The target is Mortality factor 4-like protein 1.

Target sequence: MNRVDVKVKIHEELKPWLVDDWDLITRQKQLFYLPAKKNVDSILEDNANYKNSQGNIDNKEFAINEVVAGIKEYFNVMLGTQLLYKFERQQYAEILADHPDVPRSQVYGAPHLLRLFVRIGAMLAYTPLDEKSLALLLNYLHDFLKYLAKNSAIQRL

Starting minibinder sequence: MKTPSEKLKEAIESTDDPEVKHALADAFLIYILLKSLAKGGDKEKVKKAFNKFKKKIKKFAKKFSKKNPFFKKIFEALIEEFEEEILEDQ

The two are predicted to dock like this:
Amino acid sequence: MNRVDVKVKIHEELKPWLVDDWDLITRQKQLFYLPAKKNVDSILEDNANYKNSQGNIDNKEFAINEVVAGIKEYFNVMLGTQLLYKFERQQYAEILADHPDVPRSQVYGAPHLLRLFVRIGAMLAYTPLDEKSLALLLNYLHDFLKYLAKNSAIQRL
Amino acid sequence: MKTPSEKLKEAIESTDDPEVKHALADAFLIYILLKSLAKGGDKEKVKKAFNKFKKKIKKFAKKFSKKNPFFKKIFEALIEEFEEEILEDQ
């Protein structure tokens, strides 16, 4: 699998959800309820705990806790500049005013985390990983996307 | 005393330039992915991948040093720390 195929594959997995997300926010003008009942920190922690408790993760292949911590930090950098539609920007400003000391990963939930995965897919296209390592990471990301899709029920205002 | 991750987080927080923040954040995530694979993976392939990553980071360092020479120093320090952590068994 080449790097262009990886980007396309991740985008195709997300595309149905991305279309629904776009329609909800931009056409129907509906916002997610914030703070999320299950925030990004909790989602990432639960996924890491689940993967670690399976006892089937080969220690020589993947450090799940480090990847999860990296995704959390990446989310906190990207949210305000890359992951919001225009209609969401006023809500974002209100959240910063109401929760000035709270990391955004503790306020936002699965819908915004799914948007981050589009950027992760694009970034993987230029990573220096070999094909075998990329396949392992892609497997993890696909499992995580399935988890998010099942648990990303839209919380409408 | 400070880890490469801690130094990178400080650098991200020290700038208001979105382009620099995004480049630093991308570099951080790539570093984490390489580190996570080095412990169980083929070290020769990880070393080869890290050398390609080094080239990309040096290009960012040159680009952003025109705005602020401090960023070149940060990027070069990160490369040295990443190399020590990725290529040495811990």

All the structures and binding effects described here come from computation, and none has been measured in a laboratory.

The first variant makes the replacement S36K in the binder's second helix, where Ser36 rests against the target's Ala63. The prediction flags S36K as probably a looser binder than the starting design, and the variant cannot be placed on the target with confidence. A likely reason is that this close approach suits a small side chain and leaves little room for a long, charged lysine. Ser36 stays.

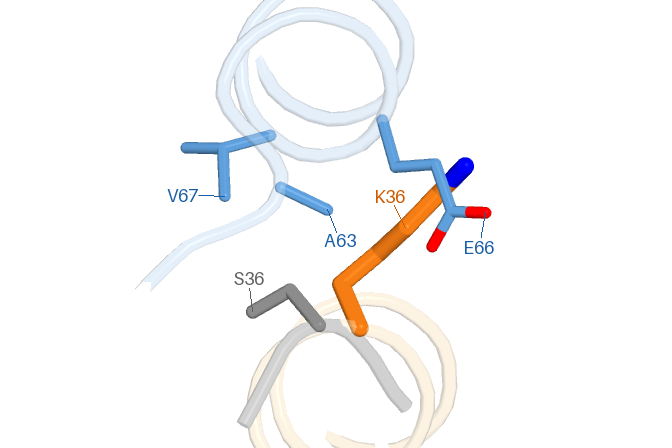
S36K is overlaid on the earlier design's pose near the target's Ala63, Glu66 and Val67, with the old side chain in gray, the new one in orange and target residues in blue. In every panel, a dashed line is a polar contact in that particular model; a bond that most other predictions lack is treated as absent in the text.

The replacement L33F lies one turn back along the same helix, where Leu33 touches the target's Val67 and Leu137. With L33F in place, predicted binding is stronger than for the starting design. Phe33 keeps both partners and also reaches the target's Ile120, Met123 and Leu124. Nearby, the binder's Leu29 gains contact with Ile120 and its Asp26 with Met123, although the third helix loses some contact with the target's Pro128 and Asp130. The larger ring probably fills a hydrophobic hollow that leucine only partly occupies. This variant becomes the best design so far.

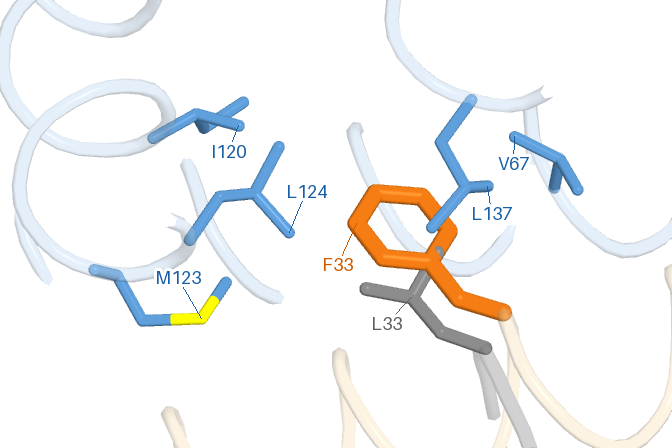
L33F is shown among the target's Val67, Ile120, Met123, Leu124 and Leu137.

The next variant pairs I32L with A49Q. Ile32 lies against the target's Gly70, and Ala49, in the binder's third helix, touches the target's Leu129. For this binder, the pair is predicted to leave binding about unchanged. Leu32 only grazes the target's Glu66, Ala69 and Gly70, while Gln49 keeps the Leu129 contact and forms hydrogen bonds to the target's Ser133 and the backbone of its Asp130. A gain at one position may offset a loss at the other, or the new hydrogen bonds may be worth little more than those the same groups make with water. Neither replacement is kept.

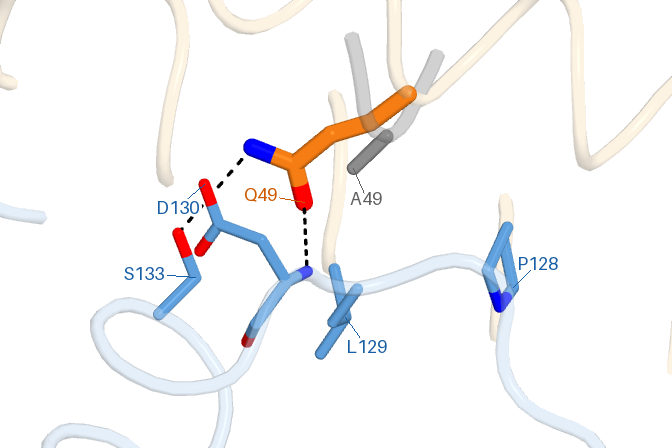
A49Q is shown beside the target's Pro128, Leu129, Asp130 and Ser133.

K9L, D26S, A49L and K56L then arrive together. The binder's Lys9 forms a salt bridge with the target's Glu73, its Ala49 touches Leu129, and its Lys56 lies against Tyr126. Its Asp26 forms a salt bridge with the target's Arg119, hydrogen-bonds to Tyr74 and Tyr126, and touches Met123. This variant should, by prediction, bind far less tightly than the best design so far, and no reliable arrangement of the complex emerges. Removing the charges behind both salt bridges is a plausible cause, but the blame cannot be assigned to any single replacement. All are dropped.

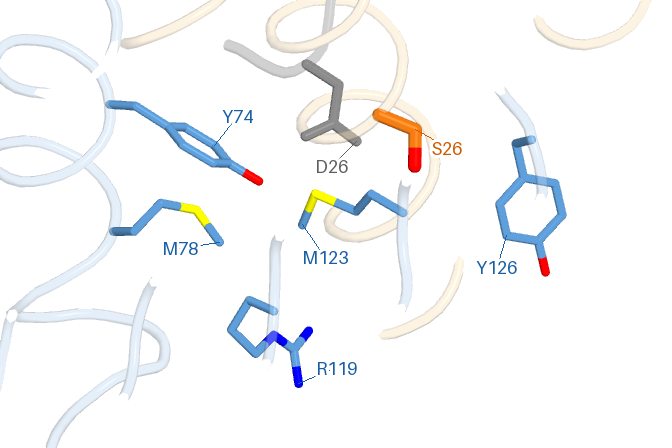
D26S is shown with the target's Tyr74, Met78, Arg119, Met123 and Tyr126.

Another variant combines D26I with K52Y. Asp26 has the same partners on the target, including Arg119, Tyr74 and Tyr126, while the binder's Lys52 rests on the target's Pro128. Predicted binding deteriorates sharply relative to the best design so far, and the binder's placement is again uncertain. Isoleucine can neither pair with arginine nor accept a hydrogen bond from tyrosine. The result therefore fits the idea that position 26 needs its carboxylate, although the bulky Tyr52 may contribute. Neither replacement is carried forward.

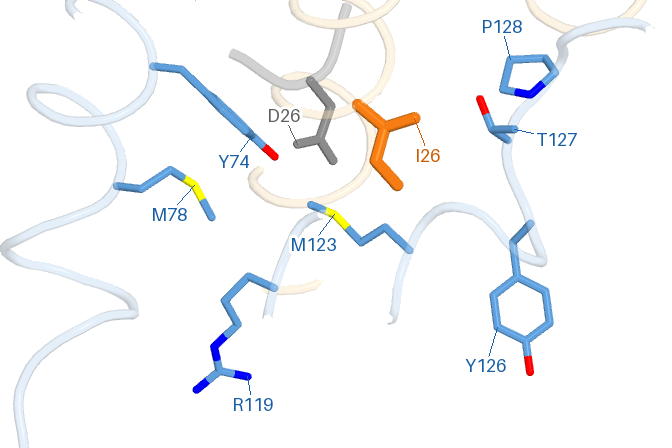
D26I is shown with nearby target residues, including Tyr74, Arg119, Met123 and Tyr126.

I32L now appears alone, changing the side chain that lies against the target's Gly70. It is flagged as probably much looser than the best design so far, with no dependable model of the bound state. Glycine has no side chain, so the binder here meets the backbone of a target helix, and moving the branch point from isoleucine's position to leucine's may spoil a close fit. Gln49 may have compensated in the earlier pairing, but the contacts do not explain so large an effect. Ile32 stays.

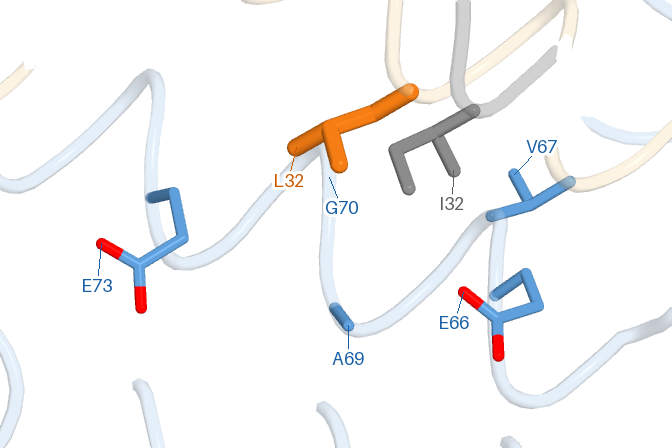
I32L is shown facing the target's Glu66, Val67, Ala69, Gly70 and Glu73.

The following variant carries I12L, L37A, K52H and F53R. Ile12, in the binder's first helix, touches the target's Val77, and Leu37 touches its Ser133. The binder's Lys52 rests on the target's Pro128, which Phe53 only brushes. With these replacements in place, computed binding is stronger than for the best design so far.

Leu12 keeps the Val77 contact, Ala37 makes only light contact with the target's Leu129 and Ser133, and His52 has no lasting partner. Arg53 lies against Pro128, despite coming near the target's like-charged Arg3. The binder's Leu34 and Ile57 also reach Pro128, while its Phe28 loses Glu73 and its Phe33 loses Val67. Better enclosure of the proline's nonpolar ring may explain the gain, though no replacement can take the credit alone. All four are kept in the new best design so far.

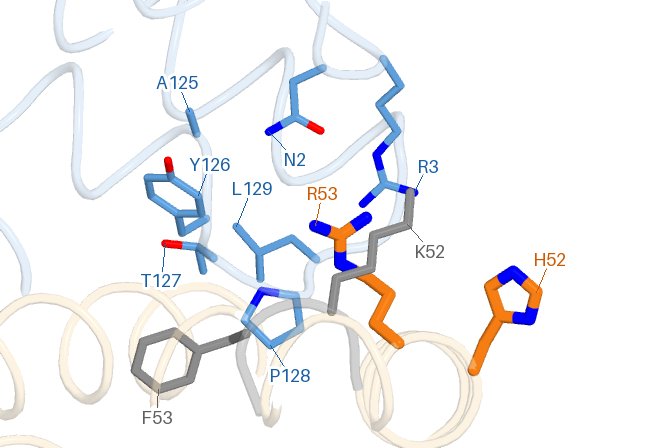
F53R and K52H are shown near the target's Arg3, Tyr126, Thr127, Pro128 and Leu129, with the old binder overlaid on the new pose.

On this background, I32L is combined with K56Q. Ile32 now touches the target's Glu66 and Val67, and Lys56 has no consistent partner on the target. For this binder, the pair is predicted to hinder binding severely, and the complex cannot be modelled with confidence. Since Lys56 contributes little direct contact and I32L is damaging alone, the leucine is the likelier cause, though an effect of Gln56 is not excluded. Both are discarded.

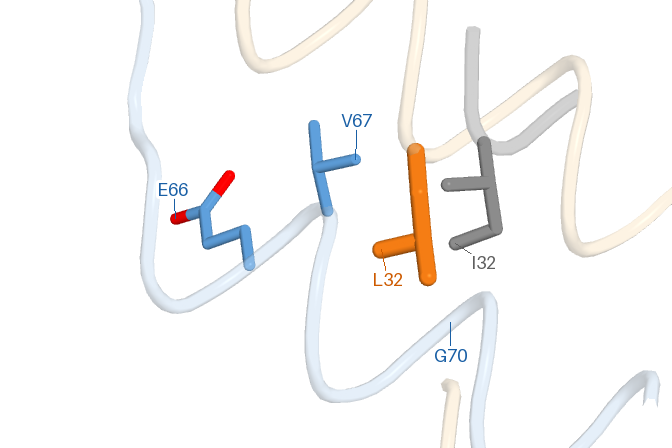
I32L is shown beside the target's Glu66, Val67 and Gly70.

K35R and S36A change neighbors in the second helix, where Lys35 lies against the target's Glu66 and Ser36 against its Ala63. The variant is expected to bind more tightly than the best design so far. Arg35 forms a salt bridge with Glu66, and Ala36 keeps the Ala63 contact. Arginine's broad charged group pairs well with a carboxylate, while alanine favors a helix and offers a small nonpolar surface, consistent with the apparent lack of room for lysine at position 36. Either or both may be responsible. The pair is kept, making this the best design so far.

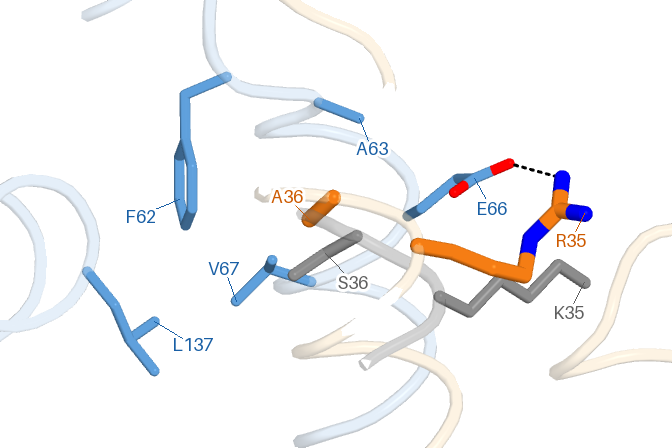
S36A and K35R are shown with the target's Phe62, Ala63, Glu66, Val67 and Leu137.

The next variant joins H22D to I32L. His22 touches the target's Met78, Thr81 and Gln82 and hydrogen-bonds to Thr81, while Ile32 now only skims the target's Glu66, Val67 and Gly70. Modelled binding falls below that of the best design so far. The binder settles in a different position, with Asp22 forming a salt bridge to the target's Arg119 and Leu32 meeting its Gly70 and Tyr74. The binder's Lys9, Leu12 and Ala25 lose their respective packing against Glu73, Val77 and Tyr74, though other contacts form. The new salt bridge apparently does not repay the loss of the original fit, and either replacement could contribute. Neither is retained.

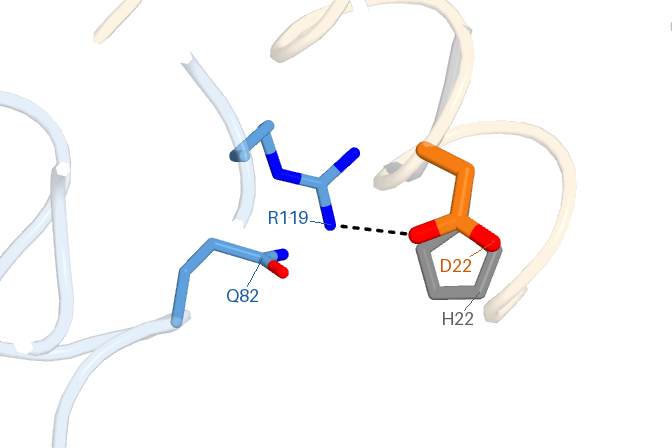
H22D is shown with the target's Gln82 and Arg119, with the old binder overlaid on the new pose.

K39A and F60S follow as a pair. Lys39 forms a salt bridge with the target's Glu66, and Phe60, in the binder's third helix, lies against the target's Tyr126. The prediction flags this variant as probably looser than the best design so far. Neither Ala39 nor Ser60 maintains contact with the target. The binder's Arg35 also loses its salt bridge to Glu66, which is met instead by the binder's Thr3 and Ser5. Losing both charge pairing and aromatic contact probably accounts for the decline, in unknown proportions. Lys39 and Phe60 stay.

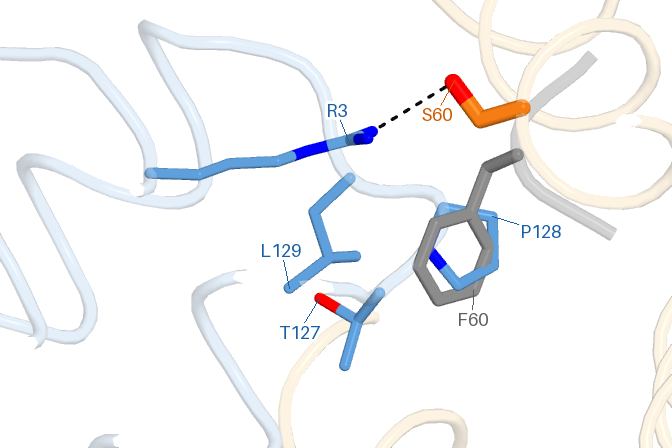
F60S is shown near the target's Arg3, Thr127, Pro128 and Leu129, with the old binder overlaid on the new pose.

The single replacement F60L changes the same ring that lies against the target's Tyr126. With F60L in place, predicted binding is far weaker than for the best design so far. Leu60 still touches Tyr126, and the contact that disappears is a distant one, between the binder's Lys9 and the target's Glu73. Phenylalanine may fit the tyrosine better or help support the binder's own helices. The contacts do not explain the size of the drop, however, especially as the variant containing serine here loses less. Phe60 is retained.

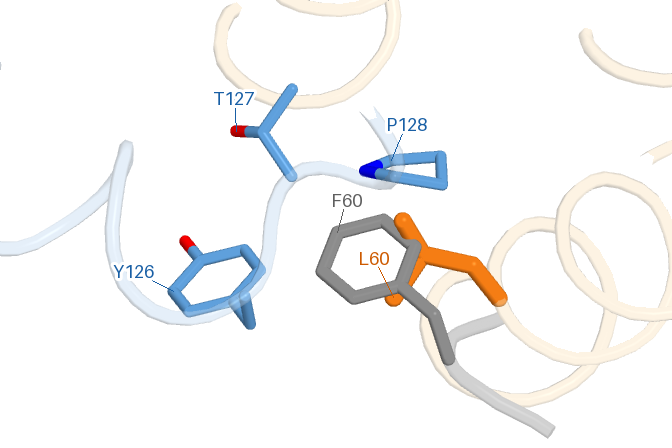
F60L is shown beside the target's Tyr126, Thr127 and Pro128.

K9E reverses a charge in the first helix, where Lys9 lies against the target's Glu73. For this binder, K9E is predicted to hinder binding. Glu9 leaves Glu73 and only brushes the target's Val77. Farther away, the binder's Ala36 loses contact with the target's Ala63, and its Lys39 loses the salt bridge to Glu66. Repulsion between Glu9 and Glu73 probably nudges the binder off this acidic face. Lys9 stays.

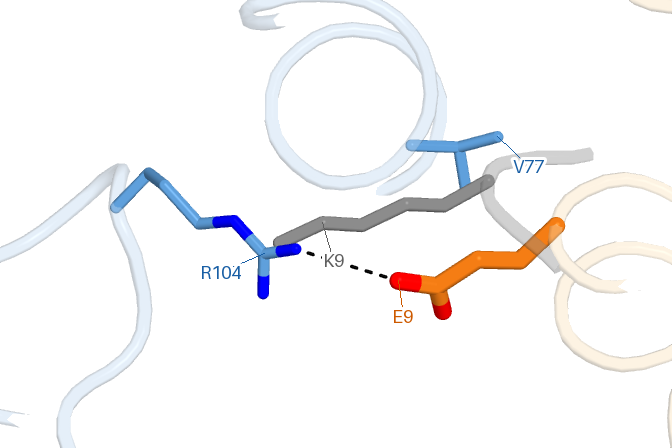
K9E is shown with the target's Val77 and Arg104, with the old binder overlaid on the new pose.

Another variant brings together H22F, L29R, L34A and R53M. His22 sits against the target's Met78, Thr81 and Gln82, with its hydrogen bond to Thr81. Leu29 nestles among the target's Tyr74, Ile120 and Met123, and both Leu34 and Arg53 touch the target's Pro128. This variant is expected to bind much less tightly than the best design so far, and its position on the target is unresolved. Putting a charged arginine into the hydrophobic surroundings of position 29 is an obvious suspect. However, Phe22 cannot make the histidine's hydrogen bond and Ala34 offers less surface to the proline, so the cause may be shared. None is kept.

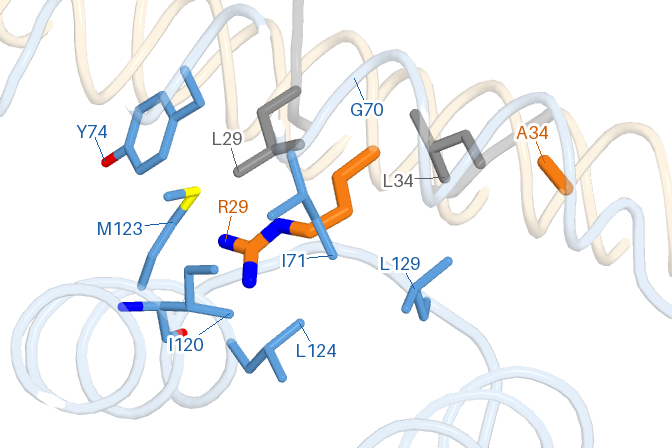
L29R and L34A are overlaid on the earlier design's pose, near target residues including Tyr74, Ile120, Met123, Leu124 and Leu129.

H22D, D26N, R53Y and I57V are then tried together. His22 holds its place at the target's Met78, Thr81 and Gln82, and Asp26 hydrogen-bonds to the target's Tyr74 and pairs with its Arg119. Arg53 and Ile57 both touch the target's Pro128. Predicted binding weakens relative to the best design so far.

The binder moves on the target, and Asp22 takes over the salt bridge to Arg119 while Asn26 hydrogen-bonds to the backbone of the target's Met123. Tyr53 only grazes Pro128, and Val57 loses touch with it. The binder's Lys9, Leu12 and Ala25 give up the same packing as in the earlier H22D variant. This suggests that an acid at position 22 draws the binder out of register toward Arg119, although that replacement is never tested alone. These changes are dropped.

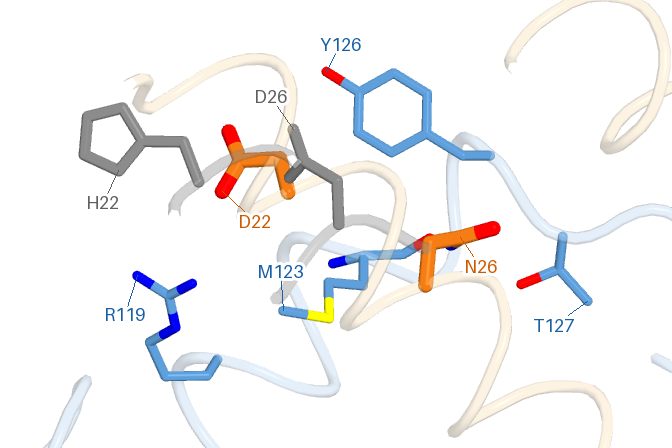
H22D and D26N are shown with the target's Arg119, Met123, Tyr126 and Thr127, with the old binder overlaid on the new pose.

The best design overall is the one completed by K35R and S36A, which also carries I12L, L33F, L37A, K52H and F53R. It is predicted to bind far better than the starting design, and its interface is modelled with confidence.

Final binder sequence: MKTPSEKLKEALESTDDPEVKHALADAFLIYIFLRAAAKGGDKEKVKKAFNHRKKKIKKFAKKFSKKNPFFKKIFEALIEEFEEEILEDQ

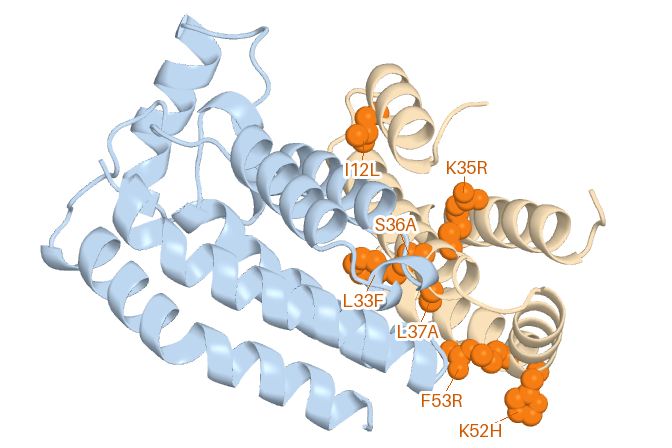
The whole final complex is shown with the target in pale blue, the binder in pale orange and the side chains that differ from the start as orange spheres.

For this target, the predictions favor a binder whose second helix presents a hydrophobic center. Phenylalanine at binder position 33, the only replacement predicted to help on its own, meets the target's Val67, Leu124 and Leu137 in the final model. Beside it, the binder's Leu29 and Ile30 cover the target's Tyr74, Ile120 and Met123 between them, and its Leu12 and Ala25 cover Val77. The binder's Leu34, Arg53 and Ile57 gather around the target's Pro128, and position 60 does best as a phenylalanine against the target's Tyr126.

Around that center, the predictions favor matched polar groups: histidine at binder position 22 for the target's Thr81, aspartate at 26 for Tyr74 and Arg119, lysine at 9 beside Glu73, and positive side chains at 35 and 39 for Glu66. They also favor a small residue at 36 and isoleucine at 32. The clearest things to avoid, each predicted to weaken binding on its own, are lysine at 36, glutamate at 9, and leucine at 32 or 60. On the less direct evidence of combined replacements, the predictions also argue against an acid at 22, a charge at 29, and removal of the carboxylate at 26.